The surface this nanobody covers is mostly helical, with a patch of oily side chains, an acidic stretch and some exposed arginines. It belongs to a phage tail assembly protein from Betaproteobacteria, and the sequence here may be just one domain of it.

Target: MTKITLKKPIKTPSGEVKAITLTREPTRRDLKAAQQITSNEEDQVWHMICSLSAEKLTIEDTEELTLADMRQVMDTFRKVSGLGD

Starting nanobody: DVQLVESGGGLVQPGGSLRLSCAASGRILPLYDTGWFRQAPGKEREFVVAILANDRTYDAVSLEGRFTISRDNAKNTVYLQINSLRPEDTAVYYCASRFGLRATIDSFLRRISYWGQGTLVTVSS

Backbone model:
């Protein structure tokens, strides 16, 4: 479980989200599920982030991230997934 | 769904400098591996320089450090600074990009997802 505290909380229809908590490591099953939704590599990753989030984020919620927080979340996902470097 | 537009090419004298721009739309470049390639007439396209999603930069050793890449995140734009221009630098310069999940130079060079249309740099002899 890995928590990313947002520098700027985002507003969602279900309330204010101050952090994104990845509840577990992504698996090959998670990737395959994302690939069934979209062929775009970036979008696959956002789908996985949302599905792993304790905050139950939607893709639309991620559009509210500042660019700085967006990058922080992606950097953390790379670390959790073991895909970076 | 990433569109890359190069600008800044033109005619320059040997020894001069030039800055090329690659403006992106559709996606946010800090999440992407982005770089420059060039193709001289009659030659194969060759790698010049890249800045990866993890901020690491790589350049082709044969270019002797004359080519520097940078990224302006606020403008979603990548720049190529070319110094000490030589006639052999005459080429069409292409911006190239790929989603930077692995953020390694090998993954970037193996598969480019998006290419710009190119901007011509001519170094007068």
């Amino acid at each position: 479980m890995t928590k990313i505290t947002l520098k700027k909380p985002i507003k969602t229809p279900s309330g204010e989200v101050k952090a994104i908590t990845l509840t577990r490591e992504p698996t090959r099953r998670d990737l395959k599920a994302a690939q069934q939704i979209t062929s775009n590599e970036e979008d696959q990753v956002w789908h996985m982030i949302c599905s792993l989030s304790a905050e139950k984020l939607t893709i639309e919620d991620t559009e509210e991230l500042t660019l700085a927080d967006m990058r922080q979340v992606m950097d953390t996902f790379r670390k959790v997934s073991g895909l970076g470097d | 769904d990433v569109q890359l537009v190069e600008s800044g090419g033109g005619l320059v004298q040997p020894g001069g400098s030039l800055r090329l721009s690659c403006a992106a739309s559709g996606r946010i470049l800090p999440l992407y591996d982005t770089g420059w390639f060039r193709q001289a007439p009659g030659k194969e396209r060759e790698f010049v320089v890249a800045i990866l999603a993890n901020d690491r930069t790589y350049d082709a050793v044969s270019l002797e450090g004359r080519f520097t890449i940078s990224r302006d995140n606020a403008k979603n734009t990548v720049y190529l600074q070319i110094n000490s221009l030589r006639p052999e630098d005459t080429a069409v310069y292409y911006c190239a990009s790929r989603f930077g999940l692995r953020a390694t130079i090998d993954s970037f060079l193996r598969r480019i997802s998006y290419w710009g249309q190119g901007t011509l740099v001519t170094v007068s002899s």

Structures and binding changes are computed, not measured, and reflect how a structure prediction model rates each variant's interface. Every round makes one swap in the binder, starting from the best design so far and judged against it.

## Round 1: Y114K

Problem: The binder's Y114, in CDR3, only grazes the target's N40. What happens if it becomes lysine?

Solution: The variant is predicted to bind far worse, so tyrosine stays. The model can no longer place the binder reliably, and such a faint original contact does not explain so large a loss.

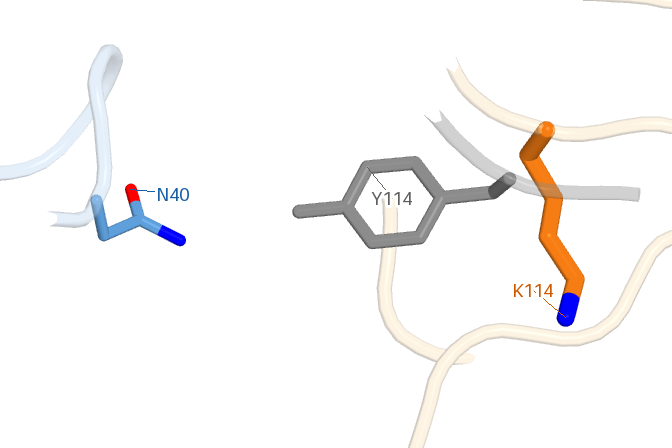
Y114K near the target's N40, with the old side chain gray, the new one orange and target residues blue. Each close-up shows one of several predicted models, with close polar atoms joined by dashes; only those that persist from model to model count as bonds in the text.

## Round 2: Y32V

Problem: In CDR1, Y32 lies against the target's E42 and hydrogen bonds to it. How does valine fare in its place?

Solution: The modelled interface deteriorates sharply, and the swap is dropped. No dependable binding arrangement emerges, plausibly because valine has neither tyrosine's reach nor a hydroxyl to offer the glutamate.

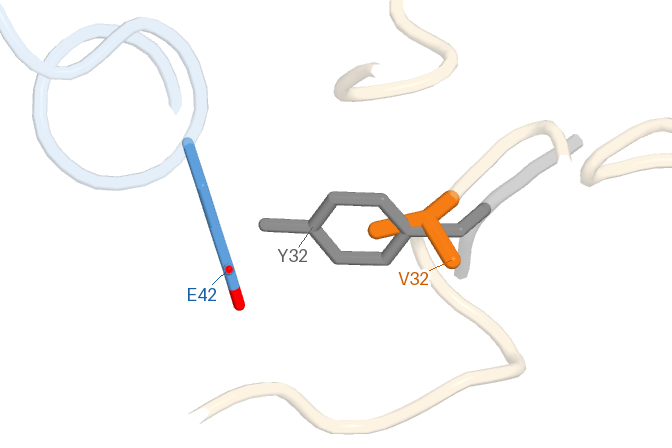
Y32V beside the target's E42.

## Round 3: G100P

Problem: The backbone of G100 in CDR3 hydrogen bonds to the target's R78. What does a rigid proline do here?

Solution: Predicted binding is about the same, and glycine stays. Proline preserves the bond. Elsewhere, the binder's L31 and R102 gain hydrogen bonds to the target's R78 and G82 respectively, while the binder's L101 loses its hold on the target's F77 and R78. These changes may cancel out.

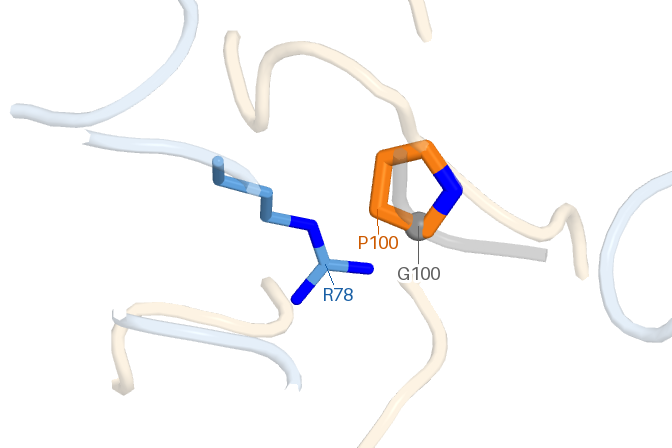
G100P next to the target's R78.

## Round 4: I28P

Problem: I28 in CDR1 rests on the target's hydrophobic L67 and M70. What follows from swapping it for proline?

Solution: The design is predicted to bind far better, and I28P is carried forward. Proline itself only brushes the target's E42 and L67, but the binder's P30 now meets L67, and its A103 meets the target's R78. The benefit probably comes from loop shape, since proline's ring restricts the backbone and may position other residues more favorably.

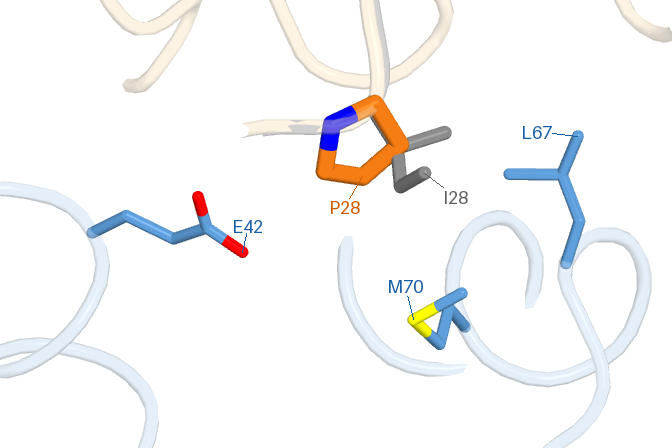
I28P with the target's E42, L67 and M70.

## Round 5: F99L

Problem: F99 in CDR3 nestles among the target's E41, E42, V45 and M74. How does a smaller hydrophobic residue, leucine, compare?

Solution: It is predicted to bind worse, so phenylalanine remains. Leucine still touches the glutamates but misses V45 and M74, and the binder's R98 loses its salt bridge to E41. The ring seems necessary to reach the oily part of this site.

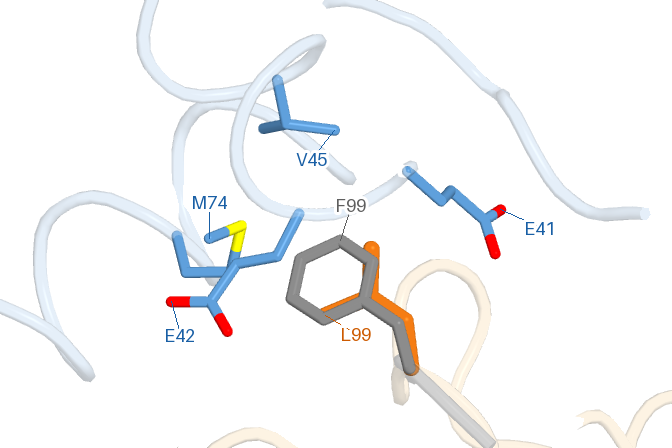
F99L among the target's E41, E42, V45 and M74.

## Round 6: P30E

Problem: P30 in CDR1 sits against the target's L67 and R71. What does a negatively charged glutamate change?

Solution: The modelled interface deteriorates, and proline is kept. Glutamate forms a salt bridge with R71 but gives up L67, and the binder's A103 parts from the target's R78. The charge pair apparently cannot repay the lost nonpolar contact, even with the binder's P28 now reaching the target's M70.

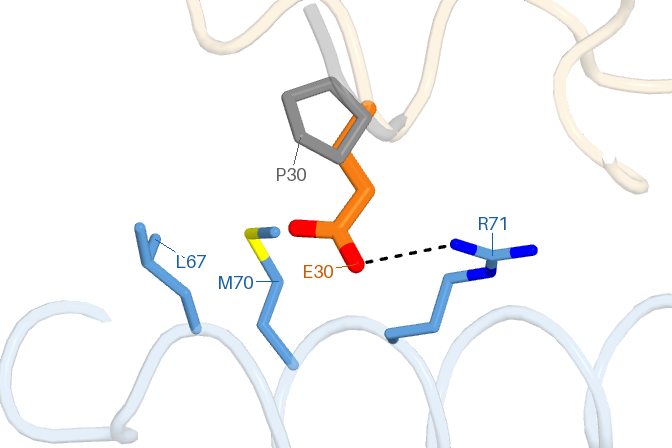
P30E with the target's L67, M70 and R71.

## Round 7: A53Y

Problem: A53 in CDR2 hydrogen bonds through its backbone to the target's R71. What is the effect of a much larger tyrosine?

Solution: The prediction hardly moves, so alanine stays. Tyrosine keeps the bond and leans on the target's R78. Other contacts reshuffle, with the binder's L31 leaving the target's M70 and its L101 leaving the target's F77. The added contact may simply offset what is disturbed.

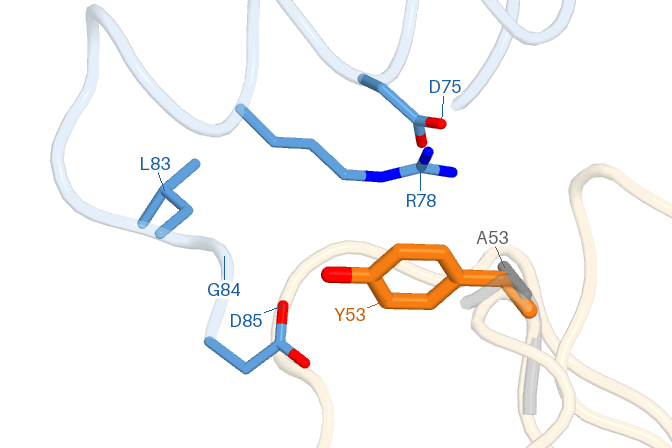
A53Y near the target's D75, R78, L83, G84 and D85.

## Round 8: Y32Q

Problem: The binder's Y32 offers the target's E42 both a ring to rest on and a hydrogen bond. How does glutamine do?

Solution: This variant is predicted to bind worse and is set aside. Glutamine makes the hydrogen bond but lacks the snug fit against E42. Together with the valine result, this suggests that the position needs tyrosine's bulk as well as its polar tip.

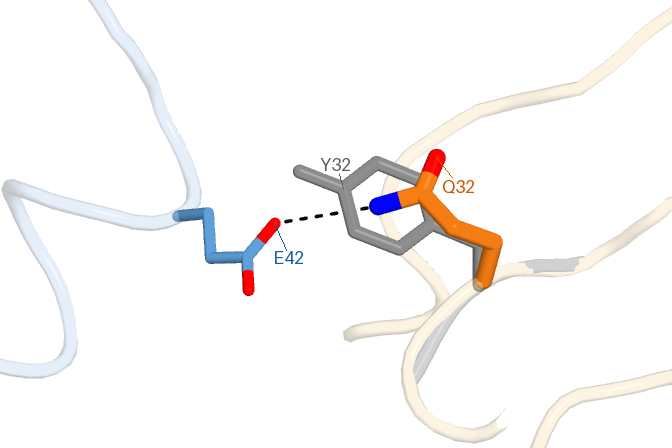
Y32Q beside the target's E42.

## Round 9: L31F

Problem: In the best design so far, L31 of CDR1 touches the target's M70 and R71. What if it becomes phenylalanine?

Solution: Predicted binding is far worse, and leucine stays. The ring keeps those contacts and adds the target's M74, but the binder's P30 slips off the target's L67 and its A103 off the target's R78. The extra bulk probably pushes neighboring parts of the interface out of place.

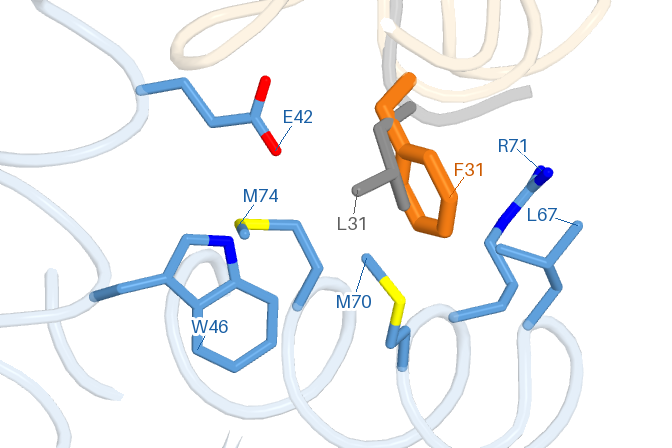
L31F among the target's E42, W46, L67, M70, R71 and M74.

## Round 10: P28V

Problem: The binder's P28 makes only glancing contact with the target's E42 and L67. What does valine bring?

Solution: The modelled interface deteriorates, so proline holds its place. Valine settles on the target's L67 and M70, as isoleucine did, and the binder's A103 loses the target's R78. Both branched residues touch more yet fare worse, which again points to backbone shape as the likely factor.

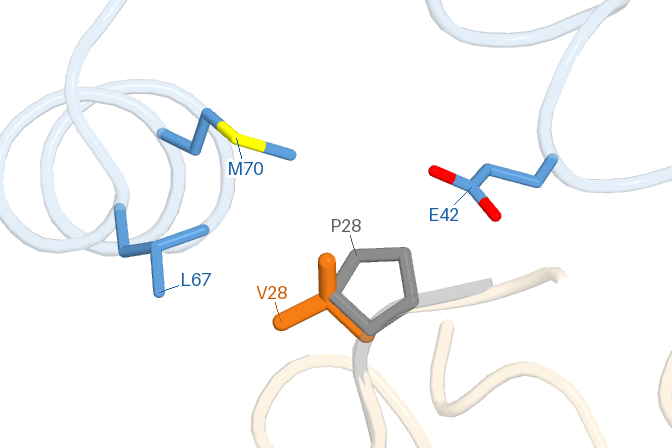
P28V with the target's E42, L67 and M70.

## Round 11: L101F

Problem: L101 in CDR3 tucks against the target's F77 and L83, with a backbone hydrogen bond to R78. How does the site respond to phenylalanine?

Solution: The design is predicted to bind worse, and leucine is retained. Phenylalanine keeps all these contacts and also reaches the target's V45, so the contacts alone do not explain the decline.

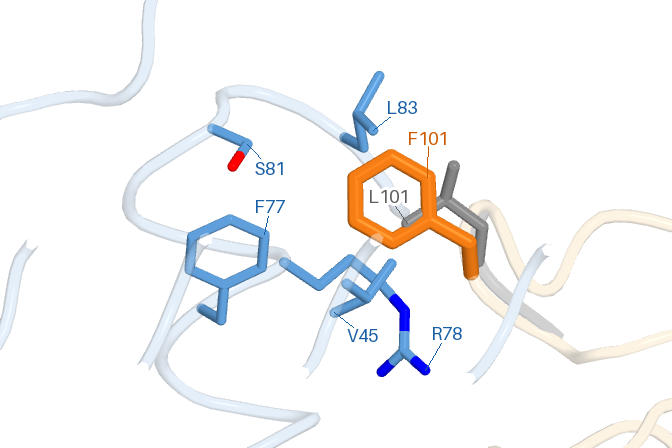
L101F among the target's V45, F77, R78, S81 and L83.

## Round 12: D55A

Problem: D55 in CDR2 forms a salt bridge with the target's R71. What happens when alanine removes the charge?

Solution: Predicted binding weakens, so aspartate stays. Alanine has no lasting contact with the target, the binder's A53 loses its bond to R71, and its A103 leaves the target's R78. Aspartate may hold the flexible R71 where the CDR2 backbone can also engage it.

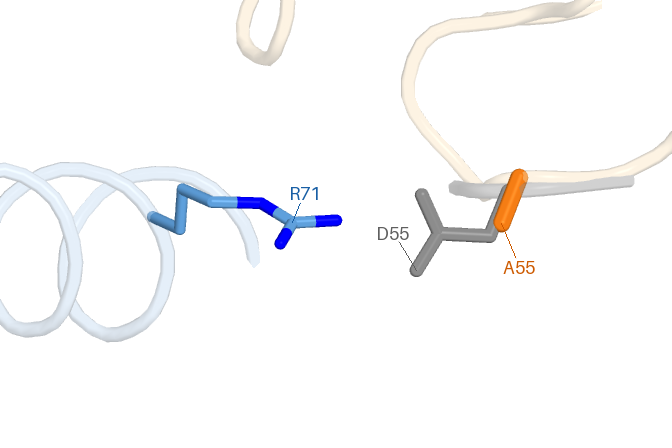
D55A near the target's R71.

## Round 13: A103S

Problem: A103 in CDR3 lies against the target's R78. What difference does serine's hydroxyl make?

Solution: The modelled interface deteriorates, and the swap is discarded. Serine still touches R78, but the salt bridge between the binder's R98 and the target's E41 disappears. A small polar group may be a poor match for the hydrocarbon stem of the target's arginine.

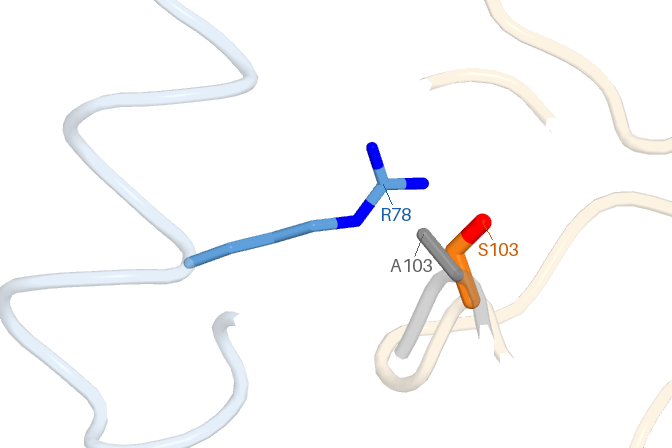
A103S beside the target's R78.

## Round 14: A103L

Problem: The binder's A103 meets the target's R78 with only a methyl group for a side chain. How does leucine compare?

Solution: Leucine is predicted to bind better, and A103L joins I28P in the best design so far. Its partner is still R78. A larger nonpolar side chain plausibly covers more of the arginine's stem, which would also fit the serine result.

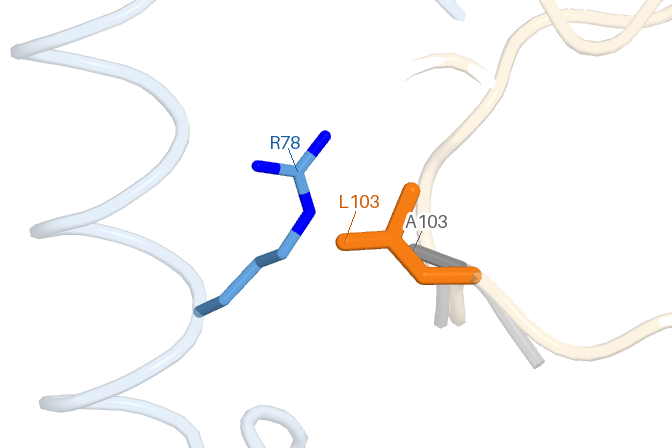
A103L beside the target's R78.

## Round 15: R98Y

Problem: R98 in CDR3 pairs its positive charge with the target's E41. What comes of putting tyrosine there?

Solution: The modelled interface deteriorates badly, so arginine remains. Tyrosine only skims E41 and cannot form a salt bridge. This acidic stretch of the target appears to call for a positive partner.

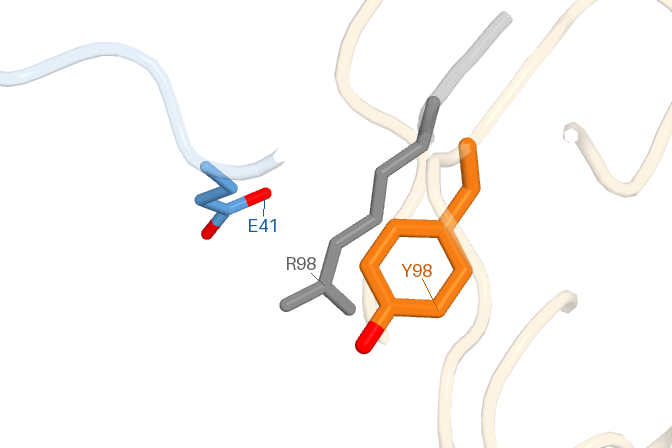
R98Y near the target's E41.

## Round 16: P30I

Problem: The binder's P30 contacts the target's L67 and R71, and its backbone now hydrogen bonds to that arginine too. What does isoleucine change?

Solution: Predicted binding is essentially level, and proline stays. Isoleucine keeps only the close fit against R71, but the binder's P28, L31 and L103 pick up the target's M70, M74 and G84 respectively. Those gains may compensate, and the position seems to accept a nonpolar replacement more readily than glutamate.

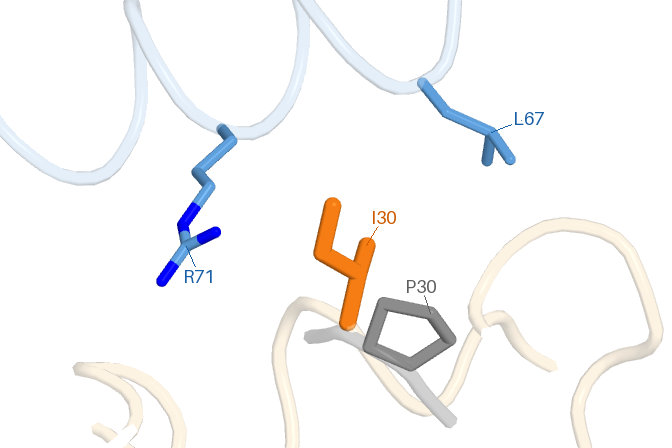
P30I with the target's L67 and R71.

## Round 17: L31W

Problem: The binder's L31 still rests on the target's M70 and R71. How does tryptophan fare there?

Solution: It is predicted to bind far worse, and leucine is kept. Tryptophan touches the same residues, but the binder's neighboring P30 loses its grip on the target's L67 and R71, hydrogen bond included. As with phenylalanine, a large ring seems to crowd the adjacent residue off the surface.

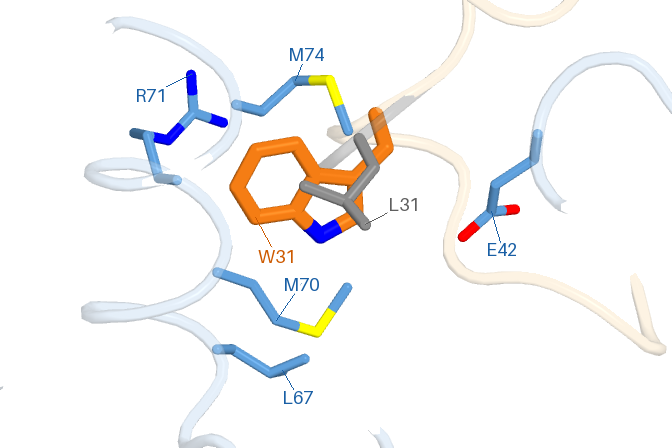
L31W among the target's E42, L67, M70, R71 and M74.

## Round 18: D33N

Problem: D33 in CDR1 has no consistent contact with the target. What happens when it becomes neutral asparagine?

Solution: The modelled interface improves, and D33N is carried forward. Asparagine has no consistent target contact either, so direct interactions do not explain the gain. One possibility is that removing a negative charge eases longer-range repulsion from the target's acidic stretch.

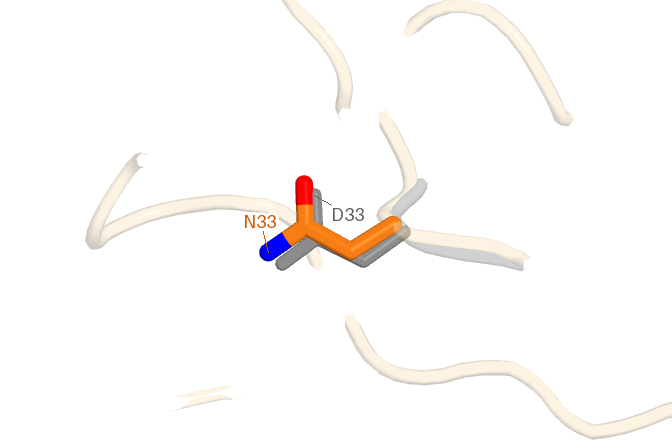
D33N, with no target residue close enough to be drawn.

## What this target wants

The best design overall carries I28P, D33N and A103L. It is predicted to bind far better than the starting nanobody, and its interface is modelled with confidence.

Final nanobody: DVQLVESGGGLVQPGGSLRLSCAASGRPLPLYNTGWFRQAPGKEREFVVAILANDRTYDAVSLEGRFTISRDNAKNTVYLQINSLRPEDTAVYYCASRFGLRLTIDSFLRRISYWGQGTLVTVSS

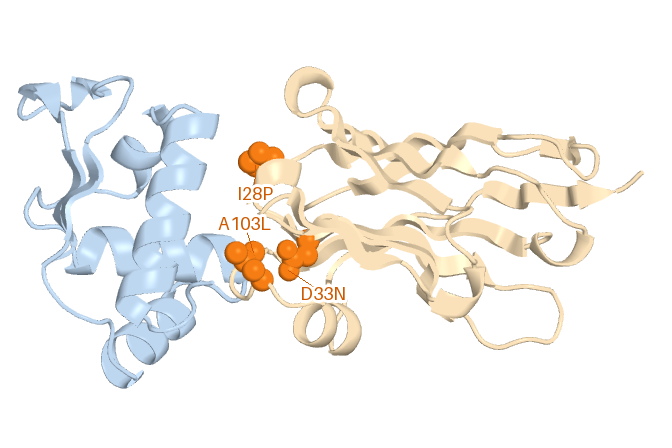
The whole final complex, with the target pale blue, the binder pale orange and the side chains changed by I28P, D33N and A103L as orange spheres.

Along the target's acidic stretch, the predictions favor positive charges and hydrogen bond donors. The binder's R98 pairs with the target's E41, its R27 with E42 and D43, and its Y32 presents both ring and hydroxyl to E42. They also favor keeping the binder's Y114, which ends up hydrogen bonded to the target's N40, and its acidic D55 opposite the target's R71.

On the nonpolar surface, the predictions favor closely matched sizes. The binder's F99 reaches the target's V45 and M74, while leucines at binder positions 31, 101 and 103 suit the target's M70, F77 and R78 respectively. In CDR1, the preferred residues are proline at 28, proline or isoleucine at 30, and asparagine over aspartate at 33.

The predictions argue against aromatic bulk at binder positions 31 and 101, glutamate at 30, serine at 103, smaller residues at 32 and 99, and loss of the salt bridges at 55 and 98. They favor side chains that leave their neighbors well seated, even when an alternative touches more of the target.